Biochemist: The target is a winged helix-turn-helix transcriptional regulator from Actinomycetes, and the chain shown may be only one domain of it.
Target sequence: MPPADAQHPADSLPPNPDPHSAVSAAHSAPGSAASCSPTCTPLSDAACGSPISREAIGAEEAAALAHTLKAIADPTRLRLISMVAAHTDSEACVCDLTRPLGLSQGTVSHHLKVLVDARIFARTKRGTWAYYRLVPGALAAVAGLVVTV
Starting binder, a 93-residue minibinder: SQEEKVEEMKKIVKEYDEILKQPKGKKRQMQMDNILLDVFEIIDELIENEEKPIKELEKLIRKMLEKLKKYDFDEEMKKMLKKYERKFEKLLQ

Co-folded model of the target and the binder:
């Protein structure tokens, strides 16, 4: 904006108060007691906190969601999820998953076990080979829980 | 049922013995990892259902865990095996 025009609030006067000041108003001062602080009074006629618009997540639900999120929150496990999802029917043999990652078989098996325990993957066996499938709807369920937490 | 788990453990023991006959290599190692995970799934099912194994099942699981401890797994699988040994002993209490 070029100069010239008073753009910032200009002319109108101060009004004041304020504050600039201290102002307004005040006002809200450190050291004022009894304002809405963490020690708000119990509910009588004047509630101190914000009104509740819905129920907060409970402890058991929070623990379950955190367990699932921890299983997903790993670069290797995100790669495994993406790789399995990219295969036909969202299913892959363990033999197809190990080589592209450049990790030991035991490390990959560990990550796969974490995903199975969290119910993101399902493990089945065909002969002596394990297959891992992305559980239908599992990721959508986690996303839904995160959105509504 | 526990009878189905006993039958599954008998199959796992048989598969273990067959896999040991194969030449050492990445294929055999991967198949052994699968055996270990099969045993873990049976233990997890018992824990999830809060079921103590019947004596025949306990004996098979214990025997298989002892065999697996002697196999040369990598460090990650050894850590999981130790964890599952503790889980199984806790289940038996």
């Amino acid at each position: 904006m070029p100069p010239a025009d008073a753009q910032h609030p200009a002319d109108s006067l101060p009004p004041n108060p304020d504050p600039h000041s201290a102002v307004s108003a005040a006002h809200s001062a450190p050291g004022s007691a009894a304002s809405c602080s963490p020690t708000c009074t119990p509910l009588s006629d004047a509630a101190c906190g914000s009104p509740i618009s819905r129920e907060a997540i409970g402890a058991e639900e929070a623990a379950a969601l955190a367990h699932t999120l921890k299983a997903i929150a790993d670069p290797t496990r995100l790669r495994l999820i993406s790789m399995v999802a990219a295969h036909t029917d969202s299913e892959a043999c363990v033999c197809d998953l190990t080589r592209p990652l450049g990790l030991s078989q035991g490390t990959v098996s560990h990550h796969l076990k974490v995903l199975v325990d969290a119910r993101i993957f399902a493990r089945t066996k065909r002969g002596t080979w394990a297959y891992y499938r992305l559980v239908p709807g599992a990721l959508a369920a986690v996303a839904g829980l995160v959105v509504t937490v | 049922s526990q009878e189905e788990k006993v039958e599954e453990m008998k199959k796992i023991v048989k598969e273990y013995d067959e896999i040991l006959k194969q030449p050492k290599g990445k294929k055999r190692q991967m198949q052994m990892d699968n055996i270990l995970l099969d045993v873990f799934e049976i233990i997890d099912e018992l824990i999830e259902n809060e079921e103590k194994p019947i004596k025949e099942l306990e004996k098979l699981i214990r025997k298989m865990l002892e065999k697996l401890k002697k196999y040369d797994f990598d460090e990650e699988m050894k850590k999981m095996l130790k964890k599952y040994e503790r889980k199984f002993e806790k289940l038996l209490q």
The structures and the binding outcomes here are all computed by a model; none is measured. The first step is Met77→Asn. Met77, on the binder's helix 4, rests against the target's Gly106 and Ser109. How does asparagine do there?

Structural biologist: Predicted affinity is lower, so the starting design stays the current lead. Asn77 makes only slight contact with Gly106 and Ser109, and the binder's Met80 loses its contact with the target's Lys113. Asparagine is shorter and more polar than methionine, so it probably fills this surface less well.

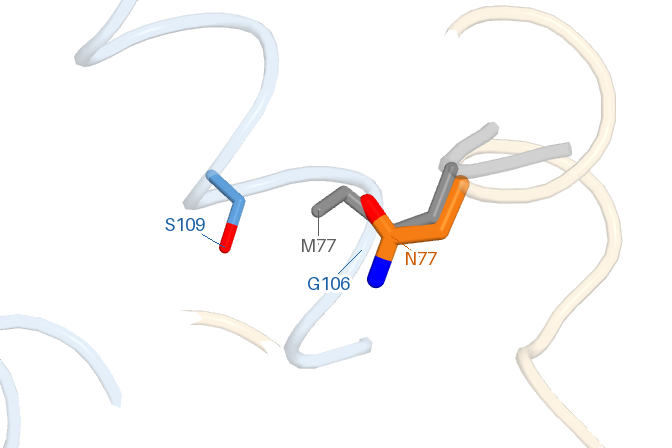
Met77→Asn on the binder, with the old side chain in gray, the new one in orange and the target's Gly106 and Ser109 in blue. Each close-up shows one of several predicted models, with close polar atoms joined by dashes; the discussion ignores those that don't recur across predictions.

Biochemist: Next is Lys27→Arg on helix 2. Lys27 lies against the target's Trp129. Does the larger cation change anything?

Structural biologist: The swap is predicted to be neutral, and the lead is unchanged. Arg27 still lies against Trp129, and the backbone of the neighboring Lys26 gains a hydrogen bond to the target's Gln105. Both side chains are long and positively charged, which may be why they are interchangeable here.

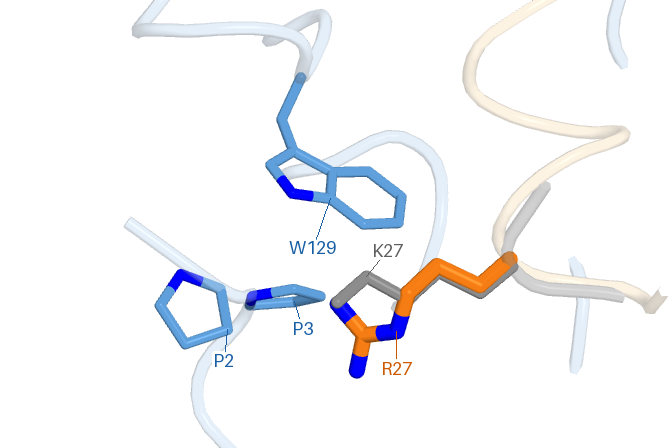
Lys27→Arg on the binder, near the target's Pro2, Pro3 and Trp129.

Biochemist: Then Glu76→Pro, near the start of helix 4. Glu76 sits against the target's Gly106 and Thr107. What does proline do to that?

Structural biologist: This one is predicted to be beneficial, and Pro76 is carried forward in the new lead. Pro76 touches the same two residues, so its own contacts don't explain the gain. Elsewhere, the binder's Asp33 now hydrogen-bonds to the target's Ser109 and lies against it, which may contribute. Proline is also usually tolerated in the first turn of a helix.

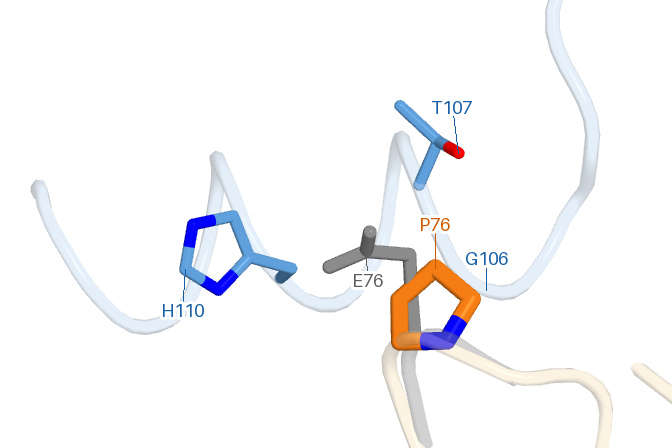
Glu76→Pro on the binder, near the target's Gly106, Thr107 and His110.

Biochemist: Now Asp44→Tyr on helix 2. Asp44 forms a salt bridge with the target's Lys113, but it also sits close to Asp117, which carries the same charge. Which matters more?

Structural biologist: The swap is predicted to destabilize the complex strongly, so Asp44 stays. Tyr44 hydrogen-bonds to the backbone of Asp117 and rests against that residue, and Asn34 gains contacts with Arg123 and Lys125. But the salt bridge is gone, as are the contacts of Lys27 with Trp129, Gln29 with Gln105 and Met30 with Cys95. A likely reason is that neutral tyrosine cannot replace the charge pairing with Lys113.

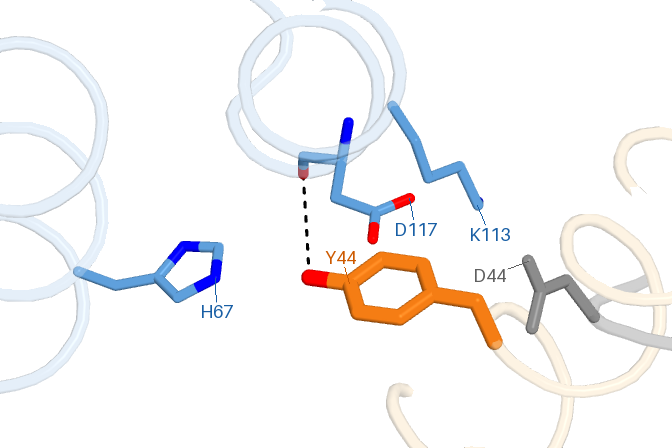
Asp44→Tyr on the binder, near the target's His67, Lys113 and Asp117.

Biochemist: The next step is Gln31→His, also on helix 2. Gln31 hydrogen-bonds to the target's Thr128 and lies against both Thr128 and Trp129. Can histidine do the same job?

Structural biologist: It seems so: predicted affinity is about the same, and the lead keeps Gln31. His31 retains the hydrogen bond and both neighbors. Each side chain is polar and able to hydrogen-bond, which fits the even result.

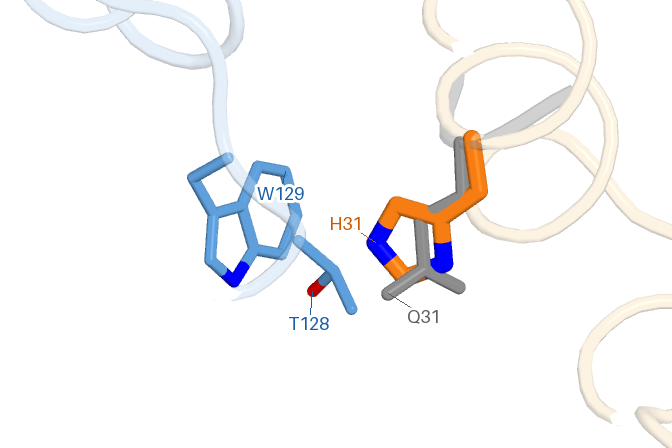
Gln31→His on the binder, near the target's Thr128 and Trp129.

Biochemist: Then Leu37→Lys, in the middle of helix 2. In the current lead Leu37 rests against the target's Lys113. What happens with a charged side chain there?

Structural biologist: Predicted affinity is much lower, and Leu37 remains. The model no longer settles on a dependable placement for the binder, so there are no new contacts to read. The swap trades a greasy side chain for a positive one beside a target lysine, and like charges repel, so the loss is plausible.

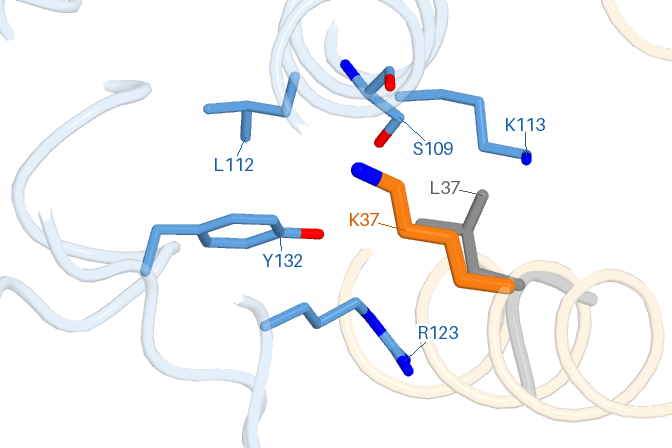
Leu37→Lys, with the variant laid onto the earlier design's pose, near the target's Ser109, Leu112, Lys113, Arg123 and Tyr132.

Biochemist: One turn along helix 2 comes Glu41→Gly. Glu41 forms a salt bridge with the target's Arg123. How much rides on it?

Structural biologist: A great deal, by this model: the swap is predicted to be strongly deleterious, and the lead keeps Glu41. Gly41 has no steady contact with the target. Glycine has no side chain to carry a charge, so the pairing with Arg123 is lost, and its flexibility may also loosen the helix.

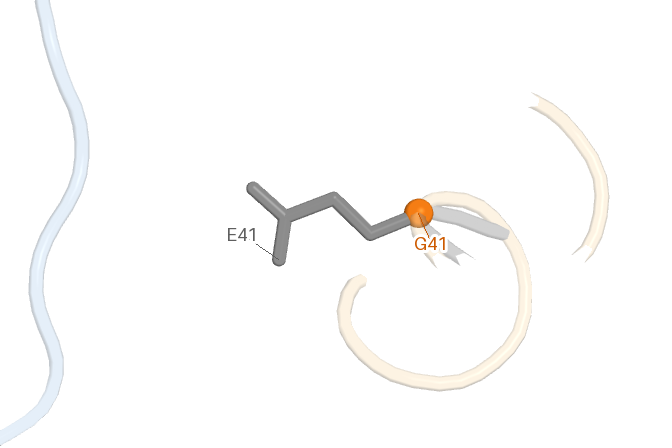
Glu41→Gly, with the old binder laid onto the new pose and no target residue close enough to be drawn.

Biochemist: Back to helix 4 for Pro76→Lys. Pro76 sits against Gly106 and Thr107 of the target. Would a longer side chain reach more?

Structural biologist: It reaches differently, but predicted affinity is lower, so Pro76 stays. Lys76 lies against Thr107 and His110 and no longer against Gly106. The contacts don't fully explain the drop; losing proline's rigidity is one possible cause.

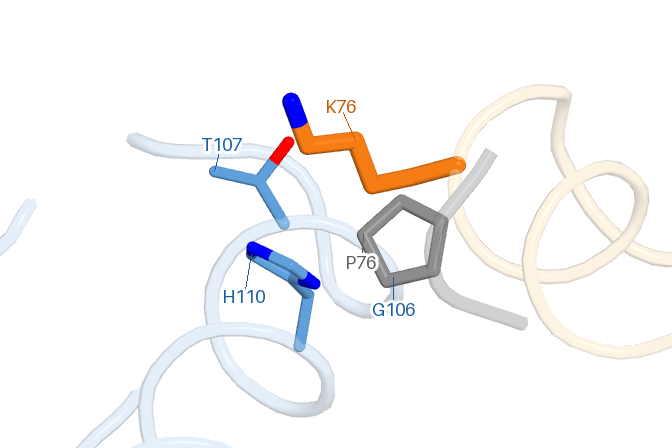
Pro76→Lys on the binder, near the target's Gly106, Thr107 and His110.

Biochemist: Position 37 returns with Leu37→Pro. The leucine still rests against Lys113. Does an uncharged replacement fare differently from lysine?

Structural biologist: No, this swap too is predicted to destabilize the complex strongly, and the lead stands. Again the model finds no reliable placement. Proline disrupts the middle of a helix, which probably disturbs helix 2 as well as removing leucine's contact.

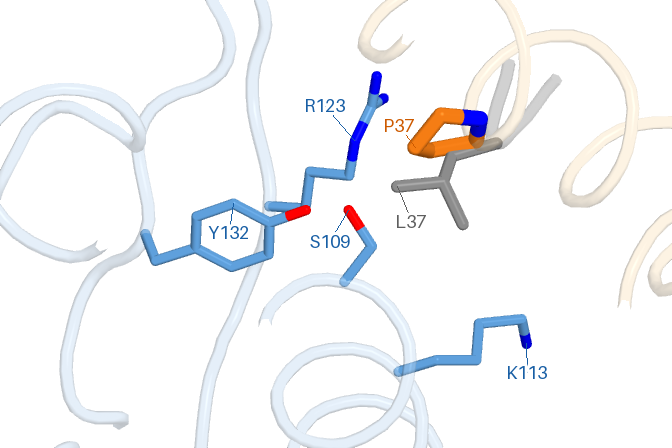
Leu37→Pro on the binder, near the target's Ser109, Lys113, Arg123 and Tyr132.

Biochemist: Next, Asn34→Lys on helix 2. Asn34 hydrogen-bonds through its own backbone to the target's Arg123 and through its side chain to the backbone of Thr128, and it lies against Ala130. Is lysine an acceptable stand-in?

Structural biologist: Not according to the model, which gives a much lower predicted affinity; Asn34 is kept. The binder's position becomes uncertain, so no replacement contacts can be trusted. Lysine brings a positive charge close to Arg123 and Lys125, and that repulsion is a reasonable suspect.

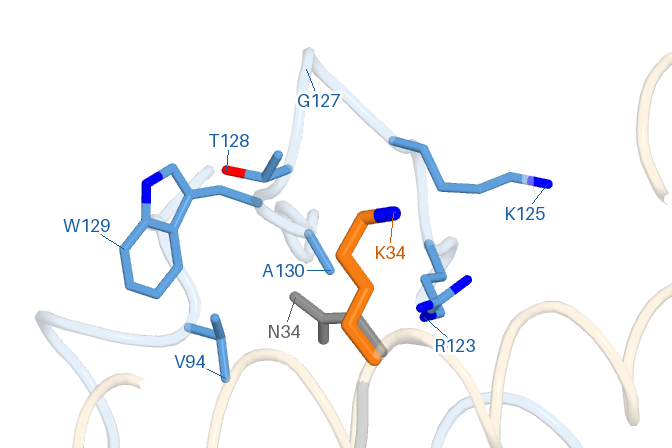
Asn34→Lys on the binder, near the target's Val94, Arg123, Lys125, Gly127, Thr128, Trp129 and Ala130.

Biochemist: Then Tyr84→Phe on helix 4, which removes only a hydroxyl. Tyr84 both hydrogen-bonds to the target's Lys113 and rests against it. Is the ring enough?

Structural biologist: Not quite: the swap is predicted to be deleterious, and Tyr84 stays in the lead. Phe84 still lies against Lys113, but the hydrogen bond is gone, and Asp33 loses its packing against Ser109. Since phenylalanine keeps the ring, the missing hydroxyl is the likely source of the loss.

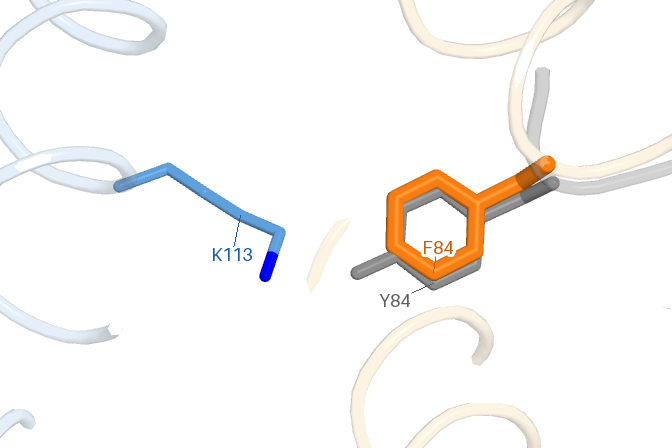
Tyr84→Phe on the binder, near the target's Lys113.

Biochemist: Position 76 comes up again, as Pro76→Ser. The proline's neighbors are still Gly106 and Thr107. What does a small polar residue do?

Structural biologist: Predicted affinity is lower, and Pro76 holds its place. Ser76 makes only faint contact with Gly106, Thr107 and His110. Serine is smaller and more polar than proline, so it probably covers less of this surface.

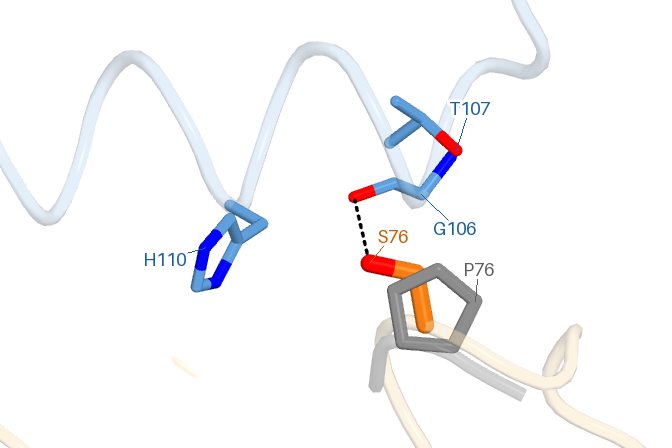
Pro76→Ser on the binder, near the target's Gly106, Thr107 and His110.

Biochemist: Now helix 1, with Glu15→Gln. Glu15 forms a salt bridge with the target's Lys125. Does giving up the charge cost anything?

Structural biologist: On balance it is predicted to stabilize the complex, so Gln15 joins Pro76 in the new lead. Gln15 replaces the salt bridge with a hydrogen bond to Lys125 and also rests against Thr128. That added contact may outweigh the lost charge, though the contacts alone don't settle it.

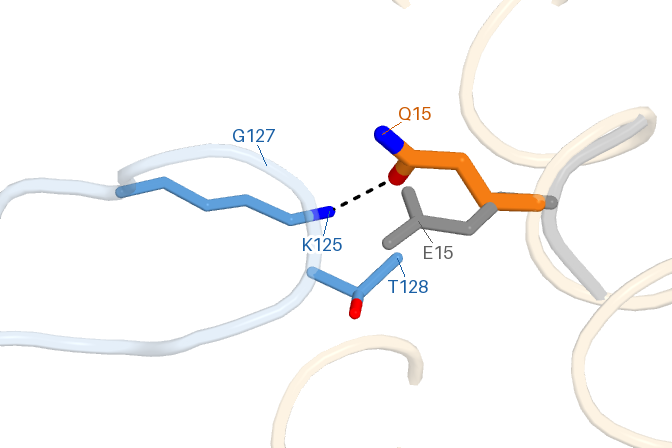
Glu15→Gln on the binder, near the target's Lys125, Gly127 and Thr128.

Biochemist: Lys27→Arg is tried again, this time on the lead that carries Pro76 and Gln15. Lys27 still lies against Trp129. Does the new background matter?

Structural biologist: Apparently not; the swap is again predicted to be neutral, and Lys27 stays. Arg27 keeps the contact with Trp129, consistent with two similar cations doing the same work.

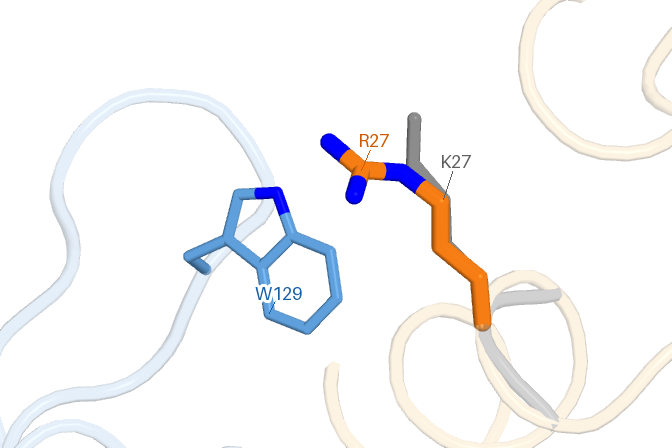
Lys27→Arg on the binder, near the target's Trp129.

Biochemist: And Gln29→Met, on helix 2? Gln29 rests against the target's Gln105.

Structural biologist: There is no real change in predicted affinity, and the lead keeps Gln29. Met29 only grazes Gln105. The weaker contact costs nothing noticeable, so this spot probably contributes little.

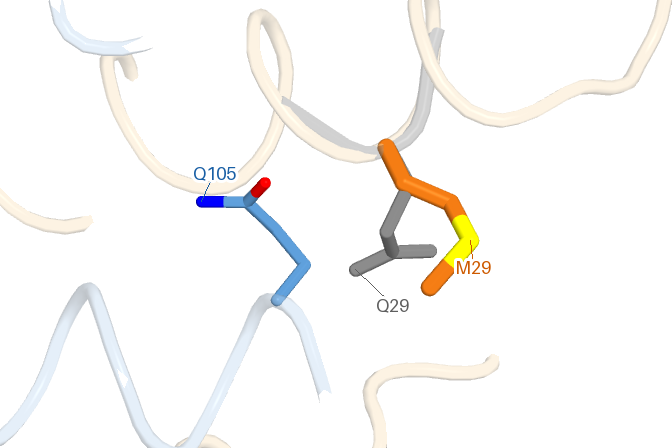
Gln29→Met on the binder, near the target's Gln105.

Biochemist: Which design stands as the overall best, then?

Structural biologist: The one with two swaps, Glu76→Pro and Glu15→Gln. Its predicted affinity is far higher than the starting design's, and the model is confident of its interface.
Final binder: SQEEKVEEMKKIVKQYDEILKQPKGKKRQMQMDNILLDVFEIIDELIENEEKPIKELEKLIRKMLEKLKKYDFDEPMKKMLKKYERKFEKLLQ

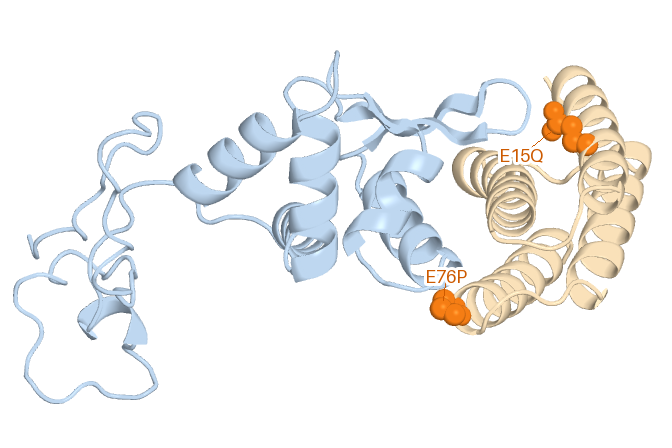
The whole final complex, with the target in pale blue, the binder in pale orange and the side chains that differ from the start as orange spheres.

Biochemist: So what does this target want from a binder?

Structural biologist: Above all, the predictions favor acids on helix 2 facing the target's basic patch. Glu41 pairs with Arg123 and Asp44 with Lys113, and the one swap tried at each is strongly unfavorable. Asp38, with Arg123 and Lys125, and Glu48, with Arg119, make similar pairs but are untested. More acid is not always better, though: at position 15, glutamine is preferred to glutamate.

Biochemist: And the uncharged positions?

Structural biologist: Position 37 wants a greasy, helix-friendly side chain such as leucine; both lysine and proline fail there in the model. Position 34 favors asparagine over lysine. On helix 4, methionine suits position 77 better than asparagine, and position 84 wants tyrosine's ring and hydroxyl together. Proline is the best of the four residues seen at position 76, ahead of glutamate, lysine and serine, though the reason remains unclear.

Biochemist: Where is there freedom, and what should be avoided?

Structural biologist: Positions 27, 29 and 31 tolerate the swaps tried, so they offer room for other needs. The predictions advise against adding positive charge near Lys113, Arg123 and Lys125, putting proline in the middle of helix 2, or removing the acids that hold the basic patch.